Mutations in a minibinder against ribosomal protein bL17

The starting design was a 93-residue helical minibinder that lay with its first two helices against large ribosomal subunit protein bL17 from Thermodesulfovibrio yellowstonii. All structures and binding effects here are model predictions, and experiments might show something different.

Target sequence: MRHRVSGRHFGRTANQRKALLRGLLASLIKYERIETTVAKAKAVKELADRLVTFGKKGDLHSRRIALSYLPDRELVKKLFNEIAPRFSDRNGGYVRVIKTGFRIKDSAPKAILEFVDYAKPEKESDKEEKKAN

Starting binder sequence: GLSLEEILEEVKSILEDALKKYKEEGEINLDIVEMAFEVAMDNTKSLEEVQKVRELALQYIEDNFDLEDEKVKEMIEELEDIIEYAEEYFENQ

On binder helix 1, Glu10 and Asp17 formed salt bridges with target Arg50, Ile14 rested against that arginine, and Glu6 hydrogen bonded to target His61. On helix 2, Asp31, Glu34 and Glu38 paired with target Arg17 or Lys18, while Ile32 met target Leu47 and Val39 lay against target Ser68 and Tyr69.

The first mutant changed binder Glu34 to Ala, and predicted affinity increased. The glutamate had formed a salt bridge with target Lys18, whereas alanine made no lasting contact. Elsewhere, the backbone of binder Gly1 gained a hydrogen bond to target Arg64, and binder Glu78 paired with target Arg17. The old bridge may have been dispensable with binder Glu38 also beside that lysine. Ala34 was carried forward.

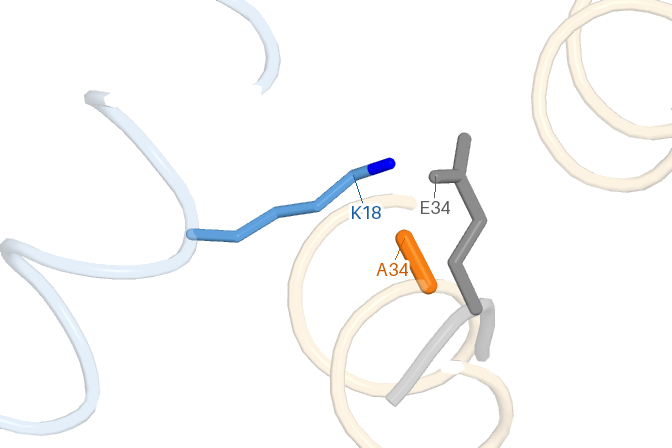
Binder Glu34 to Ala beside target Lys18, with the old side chain gray, the new one orange and the target residue blue. These views use one predicted model apiece and draw its polar contacts as dashes; the description keeps to bonds found in a majority of the models.

Changing binder Glu10 to Ile made predicted binding far weaker. The glutamate had paired with target Arg50, hydrogen bonded to Tyr69 and lain against Ile65 and Tyr69. With isoleucine, the binder could not be placed reliably, plausibly because a hydrocarbon side chain supplies neither polar interaction.

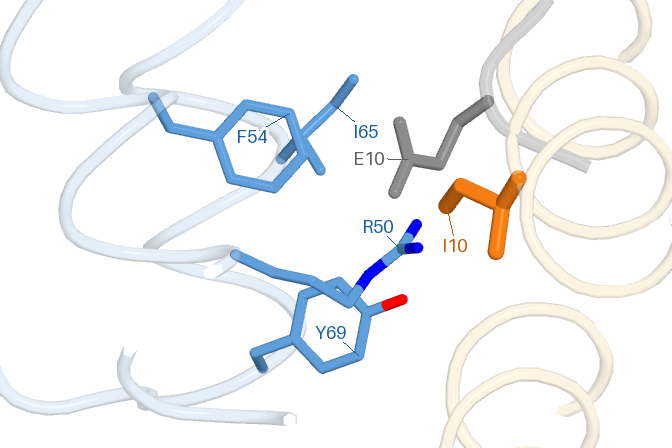
Binder Glu10 to Ile, with target Arg50, Phe54, Ile65 and Tyr69.

With Ala36 to Gln in binder helix 2, predicted binding was essentially unchanged. Glutamine kept alanine's contact with target Tyr69, reached Leu47 and hydrogen bonded to Arg50. However, binder Ile14 lost its packing against target Arg50, as did binder Glu38 against target Lys18. The gains and losses may have cancelled, and Ala36 stayed.

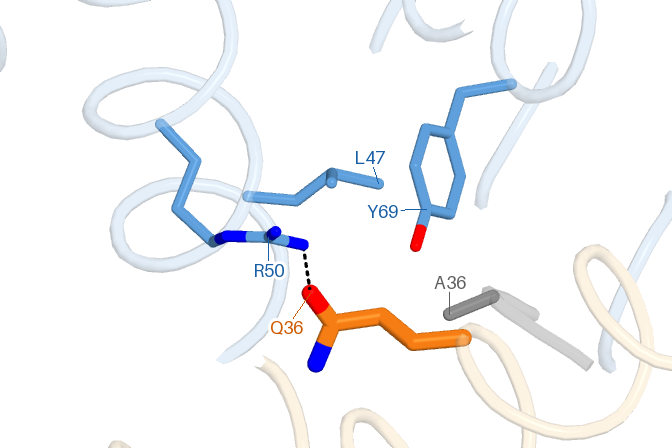
Binder Ala36 to Gln, with target Leu47, Arg50 and Tyr69.

The mutant with binder Asn43 changed to His ranked lower than the best design so far. This helix 2 asparagine had only grazed target Ser68, while histidine leaned on it and formed a hydrogen bond. Binder Ile32 also reached target Ala43, but binder Gly1 lost its bond to target Arg64. Accommodating the ring may have cost more than the new contacts returned.

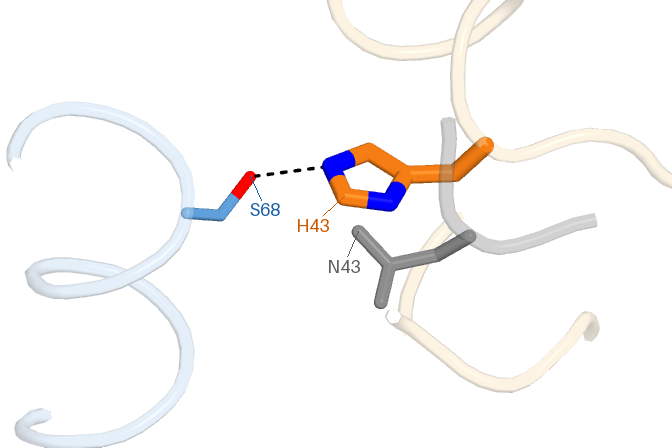
Binder Asn43 to His, next to target Ser68.

Predicted affinity decreased sharply when binder Glu10 went to Met. No dependable binding arrangement emerged. Methionine is flexible and similar to glutamate in length, which suggests that reach alone could not replace the carboxylate's bonds to target Arg50 and Tyr69.

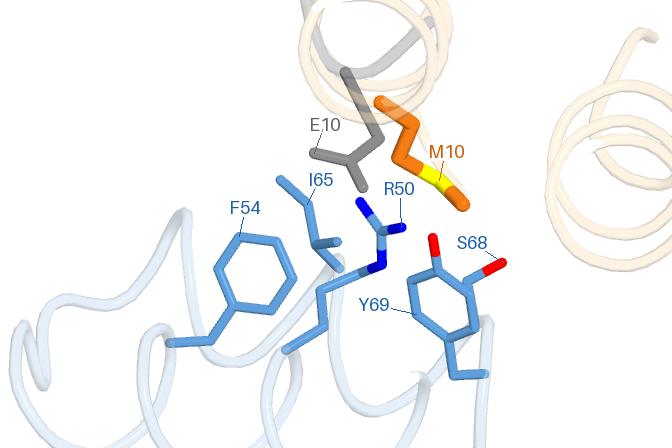
Binder Glu10 to Met, with target Arg50, Phe54, Ile65, Ser68 and Tyr69.

Leu2 to Ile, in the binder's N-terminal loop, ranked about level with the best design so far. Leucine had touched target Arg64, Ile65 and Ser68, and its isomer kept the first two. The bond from binder Gly1 to target Arg64 also disappeared, apparently at little cost. Leu2 was retained.

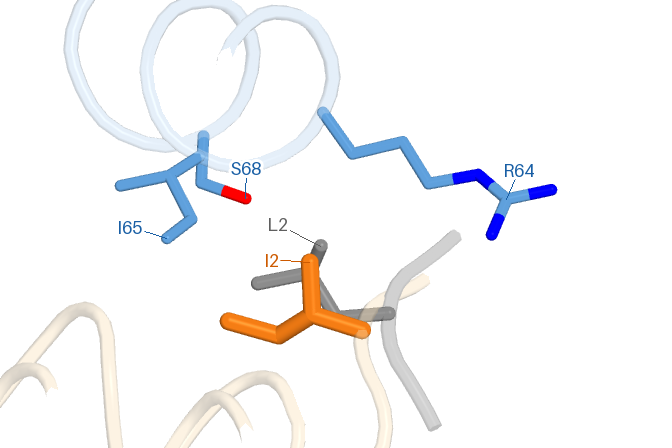
Binder Leu2 to Ile, near target Arg64, Ile65 and Ser68.

Binder Glu10 to Leu was far inferior by the score, and the complex could not be modelled with confidence. Leucine might seem a reasonable neighbor for target Ile65 and Tyr69, but it can neither balance the charge of Arg50 nor accept a hydrogen bond from the tyrosine.

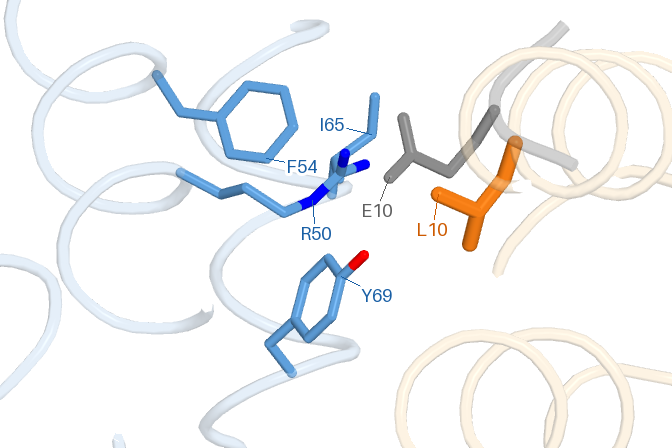
Binder Glu10 to Leu, with target Arg50, Phe54, Ile65 and Tyr69.

Changing binder Glu10 to Asp left predicted binding about the same. Aspartate preserved the salt bridge to target Arg50 and the hydrogen bond and packing with Tyr69, and added a backbone hydrogen bond with Arg50. It no longer reached target Ile65, and binder Glu38 lost its packing against target Lys18. Set beside the hydrophobic replacements, this suggests that the carboxylate mattered more than side chain length. Glu10 stayed.

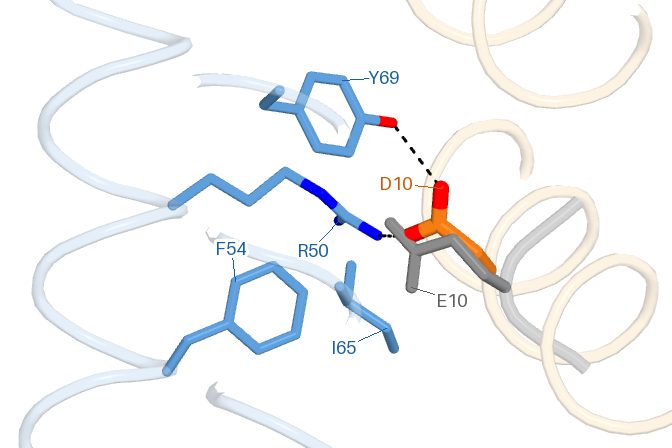
Binder Glu10 to Asp, with target Arg50, Phe54, Ile65 and Tyr69.

Ile32 to Val, in binder helix 2, made predicted binding much stronger. Isoleucine had sat against target Glu46 and Leu47. Valine, one carbon smaller, kept both and also touched Ala43, while neighboring binder Asp31 gained a salt bridge to target Lys40. The smaller branched side chain probably let this part of the helix seat more snugly. Val32 joined Ala34 in the best design so far.

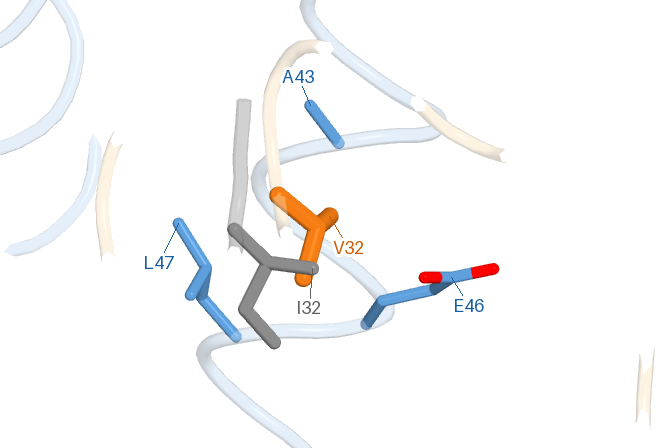
Binder Ile32 to Val, with target Ala43, Glu46 and Leu47.

When Ser13 in binder helix 1 was changed to Thr, predicted binding was greatly reduced. Serine had hydrogen bonded to target Arg50, but threonine merely rested against it, and the bridge from binder Asp31 to target Lys40 was lost. Threonine has a hydroxyl too, so its extra methyl group may have prevented the orientation needed to bond with the arginine.

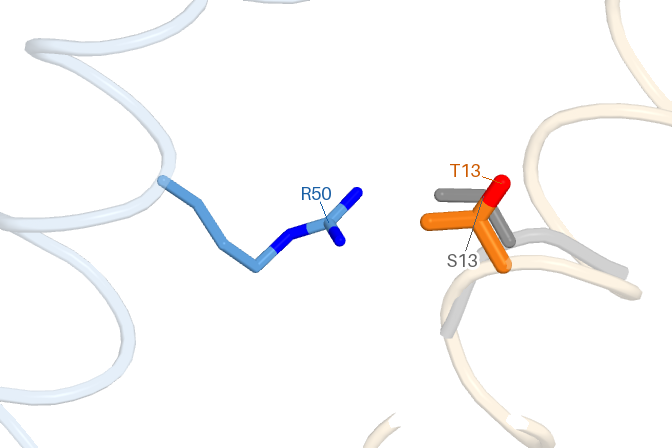
Binder Ser13 to Thr, beside target Arg50.

Glu84 to Tyr, in binder helix 4, ranked lower. Neither side chain held a persistent contact with the target, and binder Asp81 actually gained a salt bridge to target Arg8. The contacts did not explain this result.

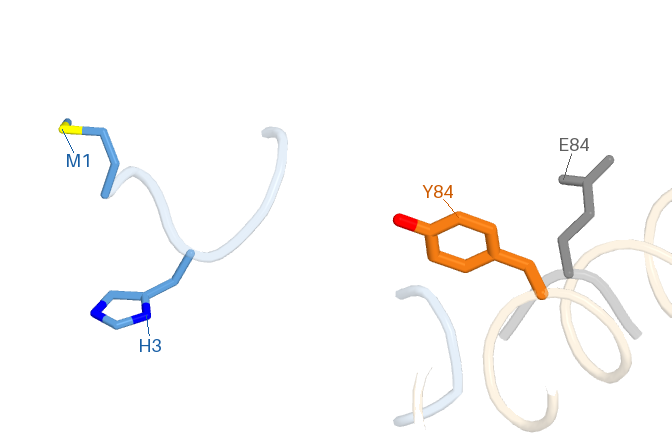
Binder Glu84 to Tyr, with target Met1 and His3.

Mutating binder Asn43 to Glu caused a large decrease in predicted affinity. Glutamate turned a glancing contact with target Ser68 into a hydrogen bond, but the binder moved on the target. Binder Glu6 and Asp31 lost their salt bridges to target Arg64 and Lys40, respectively, and binder Glu10 lost its packing against target Tyr69. As with histidine, a larger residue seemed to gain a local bond at the expense of the wider fit.

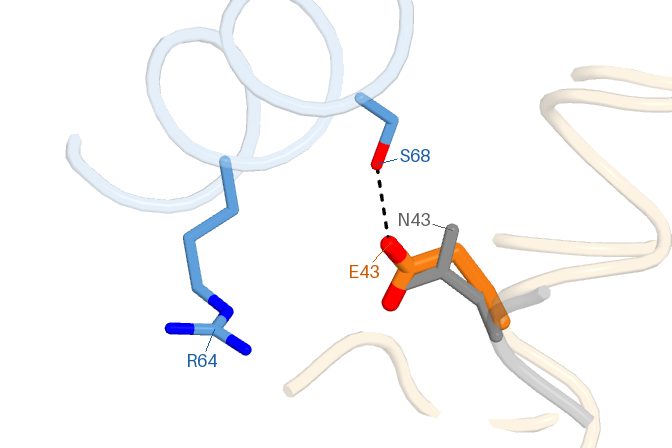
Binder Asn43 to Glu, with target Arg64 and Ser68 and the old binder laid onto the new pose.

With Tyr85 to Asp in binder helix 4, predicted binding was improved. The tyrosine had lain against target Gly11, whereas aspartate had no regular partner, so direct contacts did not account for the gain. One possibility is that a small acidic residue suited the target's arginine-rich N-terminal stretch better than a bulky ring. Asp85 was kept along with Val32 and Ala34.

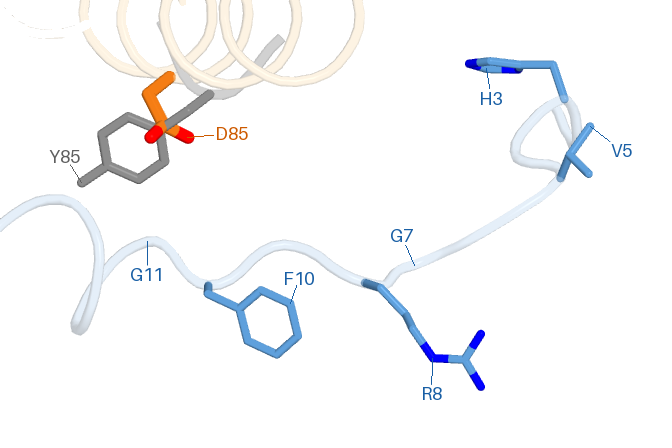
Binder Tyr85 to Asp, with target His3, Val5, Gly7, Arg8, Phe10 and Gly11.

Binder Glu10 to Met, tried on this updated design, ranked far lower. Glutamate had still been bonded to target Arg50 and Tyr69, and methionine again left the binder without a reliable placement. The mutations adopted elsewhere had apparently not relieved the need for an acid here.

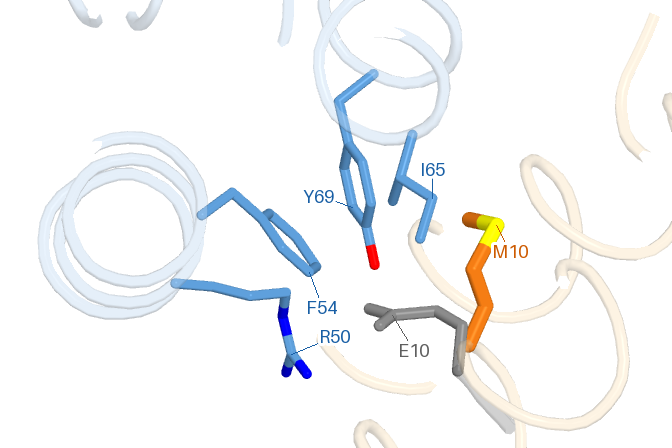
Binder Glu10 to Met, with target Arg50, Phe54, Ile65 and Tyr69.

Predicted binding was weaker after changing binder Leu2 to Val. Valine still touched target Arg64 and Ile65, but binder Gly1 and Glu6 lost their bonds to target Arg64, and binder Ile14 came away from target Arg50. Since isoleucine had been tolerated on an earlier design, reduced size seems a likelier cause than branching near the backbone.

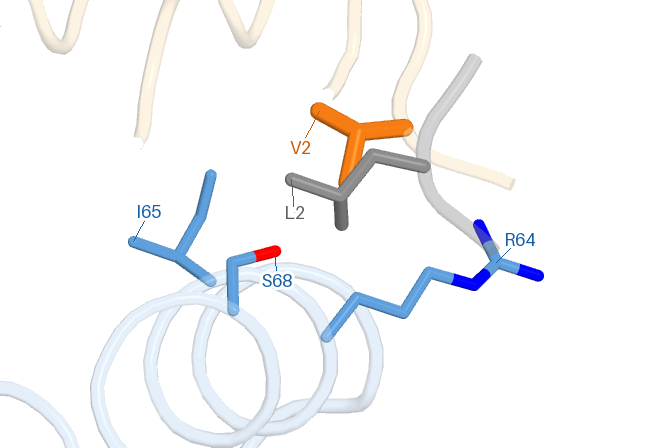
Binder Leu2 to Val, near target Arg64, Ile65 and Ser68.

Glu6 to Pro, in binder helix 1, was inferior by the score. Proline stayed against target His61 but gave up glutamate's hydrogen bond to it and the salt bridge to Arg64. Binder Leu2, Glu10 and Ser13 gained contacts with target His61, Phe54 and Arg50, respectively, while binder Glu10 and Ile14 lost packing against target Tyr69 and Arg50. The missing polar bonds probably contributed, and proline may also have distorted the start of the helix.

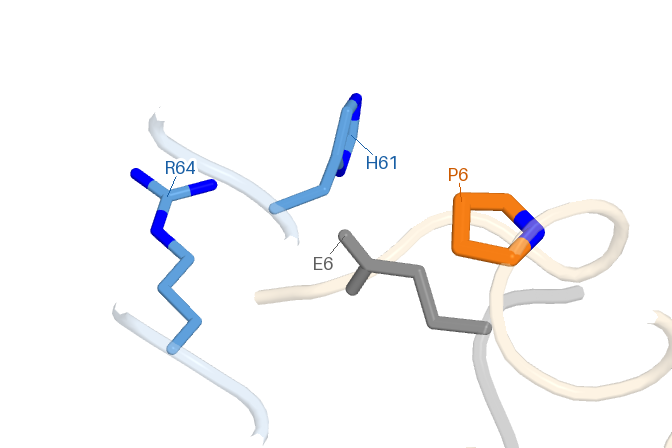
Binder Glu6 to Pro, with target His61 and Arg64.

The best design overall combined Ile32 to Val, Glu34 to Ala and Tyr85 to Asp. It ranked far higher than the start, and its interface was predicted with confidence.

Final binder sequence: GLSLEEILEEVKSILEDALKKYKEEGEINLDVVAMAFEVAMDNTKSLEEVQKVRELALQYIEDNFDLEDEKVKEMIEELEDIIEDAEEYFENQ

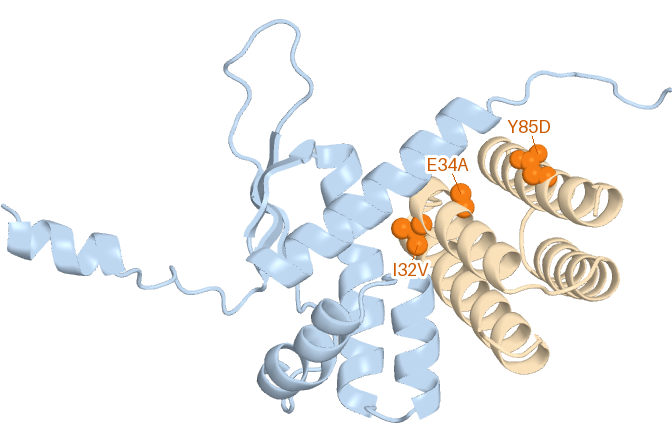
The final complex, with the target pale blue, the binder pale orange and the side chains that differ from the start as orange spheres.

The predictions favor a binder that meets this basic target with well-placed acids. The clearest preference is a carboxylate, Glu or Asp, at binder position 10, facing target Arg50 and Tyr69. Binder Ser13, Ile14 and Asp17 complete the surroundings of that arginine. Binder Glu6 engages target His61 and Arg64, with a leucine-sized hydrophobic residue at binder position 2 alongside, while binder Asp31 and Glu78 pair with target Arg17 and Asp31 also reaches target Lys40.

Along binder helix 2, the predictions favor compact side chains: Val32 against target Ala43, Glu46 and Leu47, Ala at position 34, and Asn43, which hydrogen bonded to target Ser68 in the final model. On binder helix 4, they prefer acids to tyrosine at positions 84 and 85. The binder changes to avoid are hydrophobic residues at 10, Thr at 13, Pro at 6, Val at 2, and His or Glu at 43, where an added local contact came with weaker predicted binding overall.